# A nanobody against a MoaD family protein from Archaeoglobi

A phenylalanine on a β-strand marks this site on the target, a MoaD family protein from Archaeoglobi. Beside it lie a second phenylalanine, a methionine and a rim of polar residues. All structures and binding effects described here come from computation rather than experiment.

Target sequence: MPRVKIKLFANLREIAGVKEDFVEAETLEEALREIIKKYPALEEKIFPDGELNKSLNIMVNGIHSELQKELREGDEIAIFPPVAGG

Starting nanobody: QVQLVESGGGVVQAGGSLRLSCAASGSGLIVLVMAWYRQAPGNVRRLVAAIMMDSGKSNYEDSVRGRFTISRDNAENTVSLQMNSLKPEDTAIYYCNVWYSYVGSDDIHESWGQGTQVTVSS

This is the structural model for those sequences.
């Protein structure tokens, strides 16, 4: 299982109490589920009502990525909350 | 507000090289991700390469992998794209893209450079 880093930004850091952590996962969705197992308070921000929050900006190594994105050892996942205001 | 200064575009023969540079500046700026996108005539803007500014982790479009190298200077909030073995199909307007925040703010922002033309002739 690839070991990957998840970086949390803005209010997600406050909710989780950490800036980043590591998980083992083969896909982006699996990584998101694994970080929620570690920090359950993130669930409402990432999967409200069981569906991916489409307002989040989720990047793998700097590229916006879909839940099915296959991960590689050492990948970095950044989760940015929605851009404030318009 | 963020300022993006792009440089390095131009006309080059096939097989040649160019180096693009983009510097982000602004008071209290925290640059998170920088990237290069390109847009050929009649096409949508597409990713070329991206880099995580704190770690240097990067990713590339398949057609440029092995020929282009993205690098960053985190202290100067600058990204560079070394383009080697250029082909006519690399001809496009290249745009710097930045994701950033400000010290003391939870807000995340995105900005684009004005674009620089790269033309590869045979």
């Amino acid at each position: 299982m690839p070991r990957v880093k998840i970086k949390l930004f803005a209010n997600l850091r406050e909710i989780a109490g950490v800036k980043e952590d590591f998980v083992e996962a083969e896909t982006l969705e699996e990584a998101l589920r694994e970080i929620i197992k570690k920090y359950p308070a993130l669930e409402e921000k990432i999967f409200p009502d069981g569906e991916l929050n489409k307002s989040l900006n989720i990047m793998v190594n700097g590229i916006h990525s879909e839940l099915q994105k296959e991960l590689r050892e050492g990948d970095e996942i950044a989760i940015f909350p929605p851009v404030a205001g318009g | 507000q963020v300022q993006l200064v792009e440089s390095g575009g131009g006309v080059v023969q096939a097989g040649g090289s160019l180096r693009l540079s983009c510097a982000a500046s602004g008071s209290g700026l925290i640059v998170l991700v920088m990237a290069w996108y390109r847009q050929a005539p009649g096409n949508v803007r597409r990713l070329v390469a991206a880099i995580m500014m704190d770690s240097g982790k990067s990713n590339y479009e398949d057609s440029v992998r092995g020929r282009f190298t993205i690098s960053r200077d985190n202290a100067e909030n600058t990204v560079s794209l070394q383009m080697n073995s250029l082909k006519p199909e690399d001809t496009a307007i290249y745009y710097c893209n930045v994701w950033y925040s400000y010290v003391g703010s939870d807000d995340i922002h995105e900005s684009w450079g004005q674009g620089t033309q790269v033309t590869v002739s045979s």

Numbering runs sequentially along each chain, without an antibody scheme. Each trial modifies the best design so far and is compared with it.

## Around the target's Glu76 and Phe80

Problem: What does alanine in place of the binder's Lys57 do in CDR2?

Solution: The variant ranks worse and is dropped. Alanine still touches the target's Glu76 but loses lysine's hydrogen bond to the Gly74 backbone, and CDR3 contacts shift. A long, positive side chain probably suits this acidic edge.

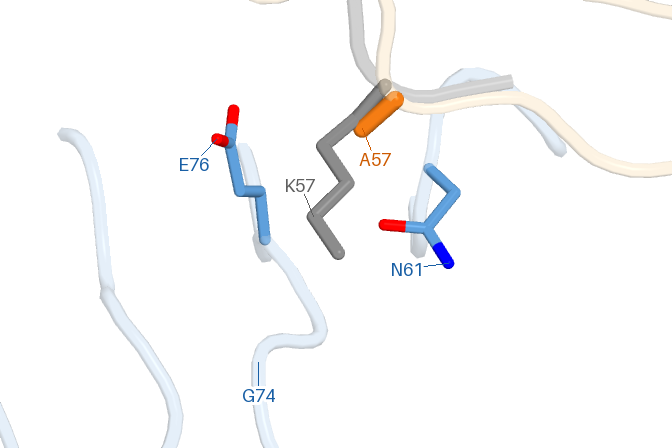
Alanine in place of Lys57 near target Asn61, Gly74 and Glu76, with the old side chain gray, the new one orange and target residues blue. Each close-up shows one of several predicted models, with close polar atoms joined by dashes; only those that persist from model to model count as bonds in the text.

Problem: How does the binder fare with phenylalanine in place of Leu32 and leucine in place of Ile108?

Solution: It is a poorer predicted binder. Phe32 keeps leucine's contacts with the target's Phe9 and Phe80. Leu108 trades packing on target Pro81 for a backbone hydrogen bond to Ala84, while the binder's Val33 loses Phe80. Neither substitution can be blamed alone, and neither stays.

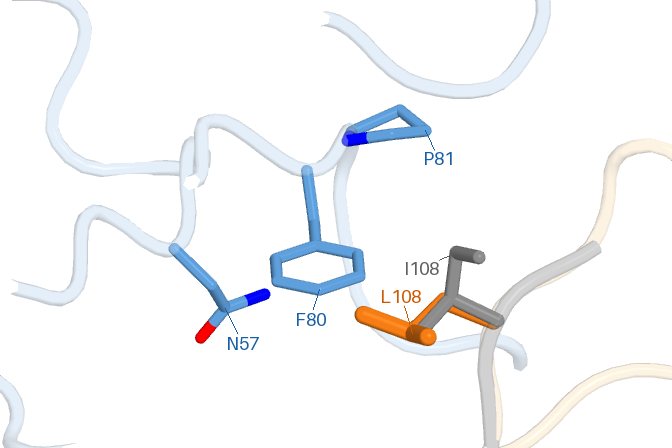
Leucine in place of Ile108, with target Asn57, Phe80 and Pro81.

Problem: What about tyrosine in place of Leu32 with leucine in place of Trp99?

Solution: This pair ranks worse and is set aside. The binder cannot be placed reliably, so its contacts are unknown. Trp99 normally spans the target's Asn57, Met59, His64 and Val83, perhaps more surface than leucine can cover.

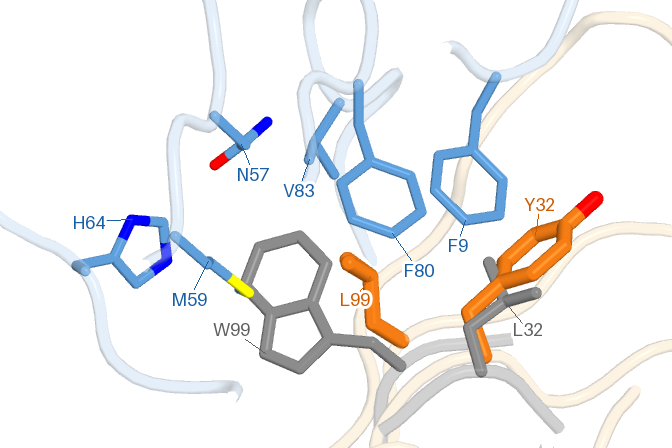
Leucine in place of Trp99 and tyrosine in place of Leu32, with target Phe9, Met59, His64 and Phe80.

Problem: What follows from lysine in place of Asp54 and asparagine in place of Ser55?

Solution: The result is a far poorer predicted binder, with no dependable binding position. The original Asp54 forms a salt bridge with the target's Lys7, and Ser55 hydrogen-bonds to its Glu76. Charge reversal could repel Lys7, though the asparagine may also matter. Both originals remain.

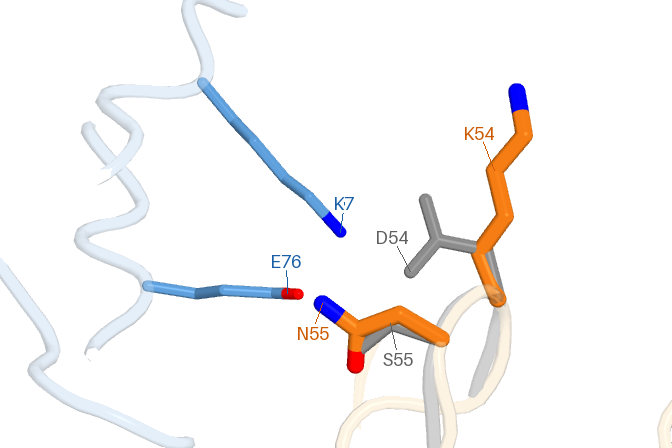
Lysine in place of Asp54 and asparagine in place of Ser55, laid onto the earlier design's pose near target Lys7 and Glu76.

Problem: What does tyrosine in place of Leu32 do alone?

Solution: It ranks better, giving a new best design so far. Tyrosine lies against the target's Phe9 and Phe80, as leucine does, and the binder's Trp99 now reaches Phe80 too, suggesting a snugger aromatic cluster. This points to Leu99 as the likely liability in the earlier pairing.

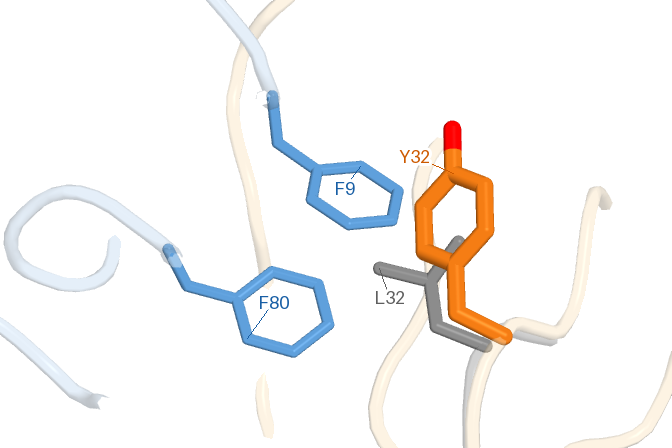
Tyrosine in place of Leu32, beside target Phe9 and Phe80.

Problem: How do phenylalanine in place of Tyr32 and glycine in place of Asp107 compare?

Solution: Together they rank worse, so both are discarded. Phe32 meets the same target rings, but Gly107 loses steady contact with the target's Ala84. The cost could come from the missing hydroxyl, a looser CDR3, or both.

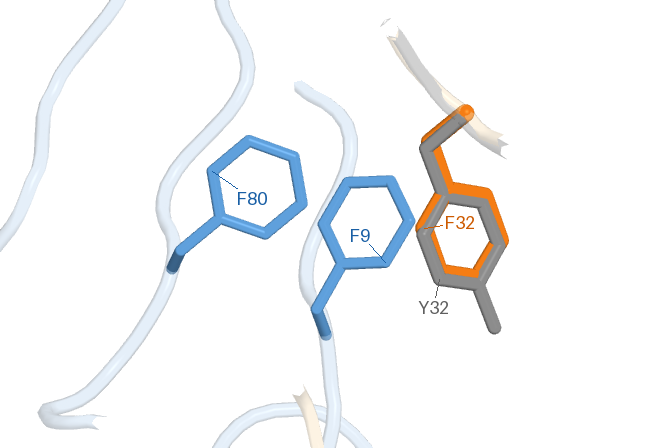
Phenylalanine in place of Tyr32, beside target Phe9 and Phe80.

Problem: What happens with histidine in place of Lys57 and glutamate in place of Asp107?

Solution: The design is a poorer predicted binder and is not kept. Histidine hydrogen-bonds to the target's Glu76 instead of the Gly74 backbone, while glutamate still rests on target Ala84. Histidine is mostly uncharged, which may weaken attraction to the acidic edge.

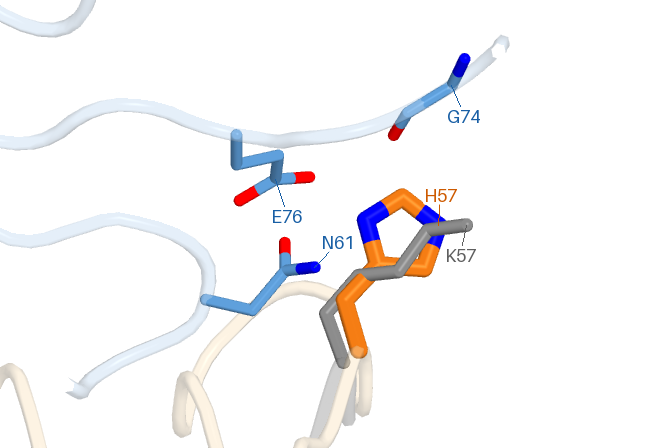
Histidine in place of Lys57, with target Asn61, Gly74 and Glu76.

## The loop around the target's Gly62

Problem: What is the effect of tyrosine in place of the binder's Asn59?

Solution: It ranks far worse, and asparagine stays. Both side chains pack on the target's Ile63, and the binder's Lys57 gains contact with Asn61. These contacts do not explain the drop, though the ring may be too bulky here.

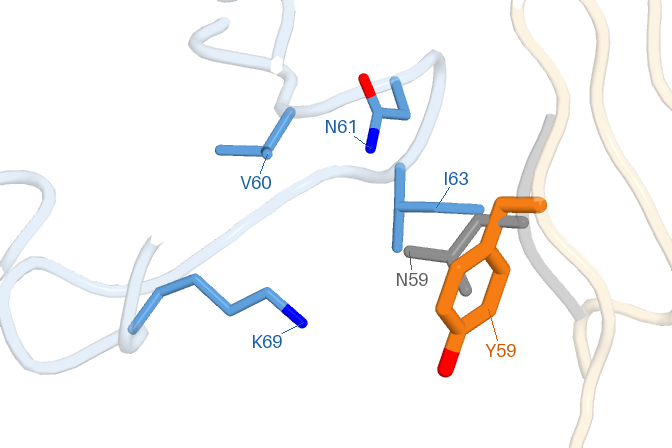
Tyrosine in place of Asn59, near target Asn61, Ile63 and Lys69.

Problem: What comes of isoleucine in place of Val33 with methionine in place of Glu110?

Solution: This is a better predicted binder, and both substitutions carry forward. Ile33 keeps the target's Gly62 and Phe80 but gives up Met59, and the binder's Lys57 picks up Asn61. Position 110 only grazes target Val83 either way. Fuller nonpolar packing at 33 is plausible, but neither substitution is tested alone.

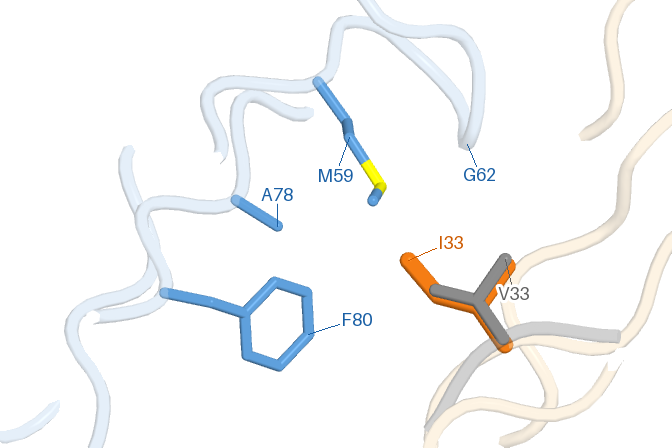
Isoleucine in place of Val33, with target Met59, Gly62, Ala78 and Phe80.

Problem: How does aspartate in place of Asn59 fare?

Solution: The design ranks far better and becomes the best design so far. Aspartate keeps the target's Ile63, loses Asn61 and forms a salt bridge with Arg72. Since it is about the size of asparagine, its negative charge is the likely reason.

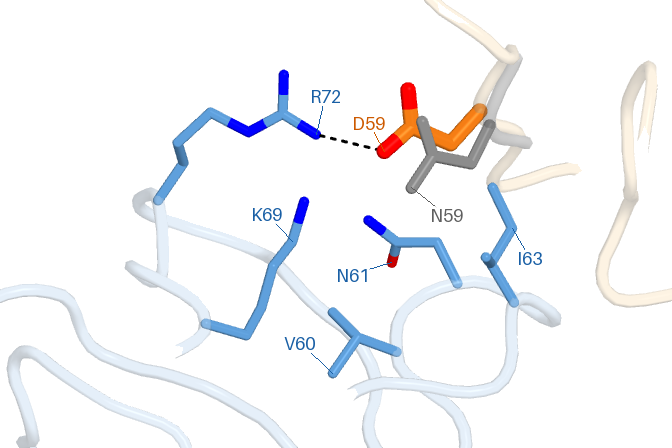
Aspartate in place of Asn59, near target Asn61, Ile63, Lys69 and Arg72.

Problem: What do proline in place of Lys57 and tryptophan in place of Ser58 do?

Solution: They make a far poorer predicted binder, whose placement is uncertain, and neither is kept. Beforehand, Lys57 lies against the target's Asn61 and Glu76, and Ser58 merely brushes Asn61. Proline removes a charge and constrains the backbone, while tryptophan adds bulk, so either could disturb CDR2.

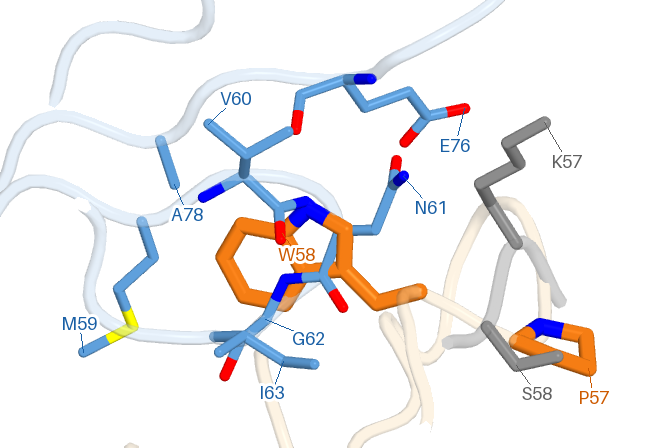
Tryptophan in place of Ser58 and proline in place of Lys57, laid onto the earlier design's pose near target Asn61, Gly62 and Glu76.

## The target's tail, charged rim and central patch

Problem: What does glutamate in place of Asp107 do by itself?

Solution: It ranks about the same, so aspartate remains. Both pack on the target's Ala84, and the extra length seems unimportant. This suggests that His57 causes the loss when the two are paired, although that trial uses an earlier design.

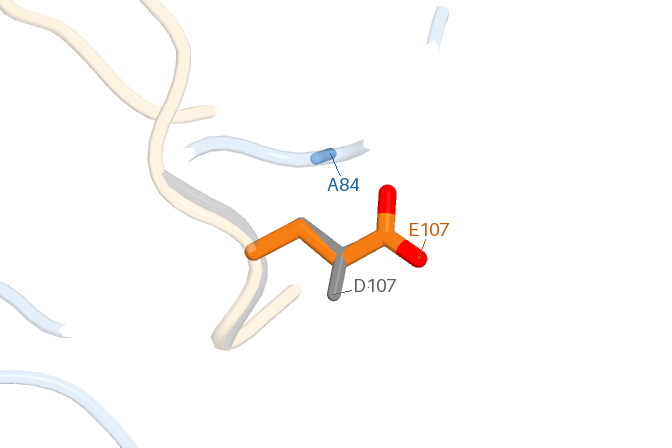
Glutamate in place of Asp107, beside target Ala84.

Problem: What about methionine in place of Ser55 with histidine in place of Lys57?

Solution: The pair ranks far worse and is dropped. Methionine touches the target's Glu76 without serine's hydrogen bond. His57 loses target Asn61 but hydrogen-bonds to Glu76 and the Gly74 backbone, and the binder's Asp59 gains a salt bridge to Lys69. These additions apparently cannot offset losing a small hydrogen-bond donor, a positive charge, or both.

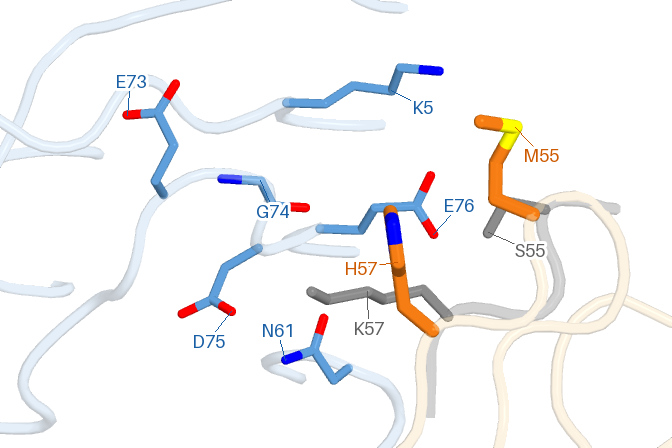
Histidine in place of Lys57 and methionine in place of Ser55, near target Asn61, Gly74 and Glu76.

Problem: How does leucine in place of Asp107 compare?

Solution: It is neither a better nor a poorer predicted binder, and Asp107 stays. Leucine also leans on the target's Ala84. With acidic and nonpolar side chains ranking alike, charge appears to matter little here.

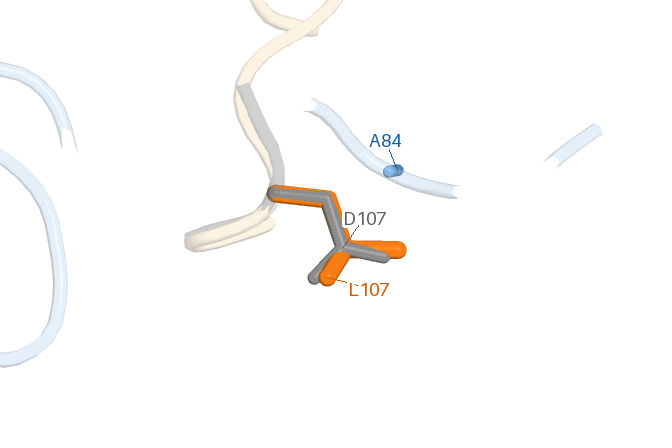
Leucine in place of Asp107, beside target Ala84.

Problem: What results from arginine in place of Asp59?

Solution: The variant ranks far worse and is discarded. Arginine packs on the target's Asn61 and Ile63 and hydrogen-bonds to Ser65 and the Val60 backbone. However, it forfeits the Arg72 salt bridge and brings positive charge near target Lys69. Charge and size probably outweigh the new bonds.

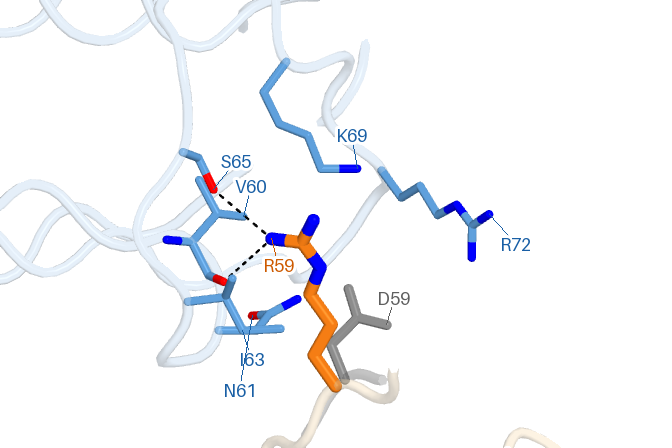
Arginine in place of Asp59, with target Val60, Ser65, Lys69 and Arg72.

Problem: What happens with histidine in place of Ser55 and methionine in place of Trp99?

Solution: A far poorer predicted binder results, and neither substitution stays. His55 hydrogen-bonds to the target's Lys7 as well as Glu76, and other binder residues gain contacts. Met99 keeps target Asn57, Met59 and Phe80 but loses His64 and Val83. Losing the broad ring is a likely cause, though histidine may contribute.

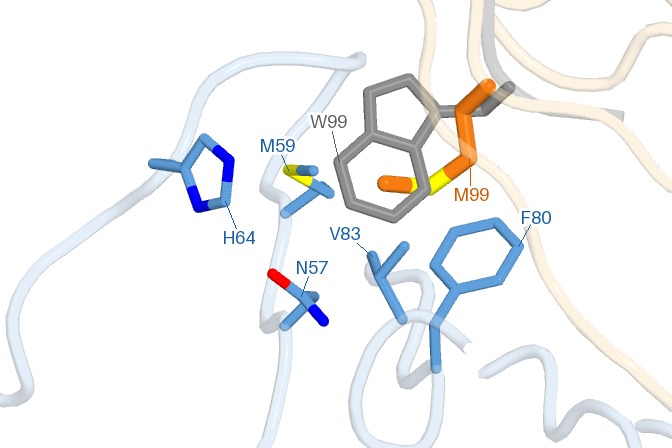
Methionine in place of Trp99, with target Asn57, Met59, His64, Phe80 and Val83.

## What this target wants

The best design overall carries Tyr32, Ile33, Asp59 and Met110. It is a far better predicted binder than the starting nanobody, with a confidently modelled interface.

Final sequence: QVQLVESGGGVVQAGGSLRLSCAASGSGLIVYIMAWYRQAPGNVRRLVAAIMMDSGKSDYEDSVRGRFTISRDNAENTVSLQMNSLKPEDTAIYYCNVWYSYVGSDDIHMSWGQGTQVTVSS

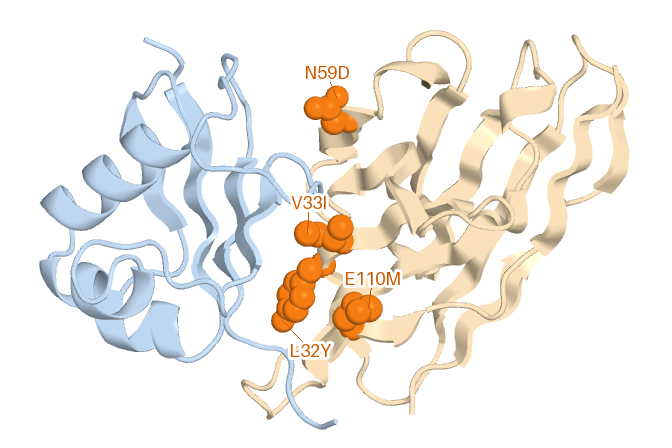
The final complex, with the target pale blue, the binder pale orange and side chains that differ from the start as orange spheres.

The predictions favor aromatic and nonpolar cover for the target's Phe9, Met59 and Phe80, supplied by the binder's Tyr32, Ile33, Trp99 and Ile108. Of these, only Tyr32 is tested alone, and Ile33 shares its gain with Met110.

At the rim, they favor matched charges and hydrogen bonds. The clearest preference is a small acid at binder position 59, facing the target's Arg72. They also favor keeping the binder's Lys57 and Ser55 beside target Glu76, and Asp54 opposite Lys7, although the evidence for 54 and 55 comes from paired substitutions. Position 107 accepts aspartate, glutamate or leucine.

The predictions disfavor bulky or positive residues at 59 and alanine at 57. Judging from paired trials, they also argue against shrinking Trp99, reversing the charge at 54, enlarging Ser55, or putting histidine or proline at 57.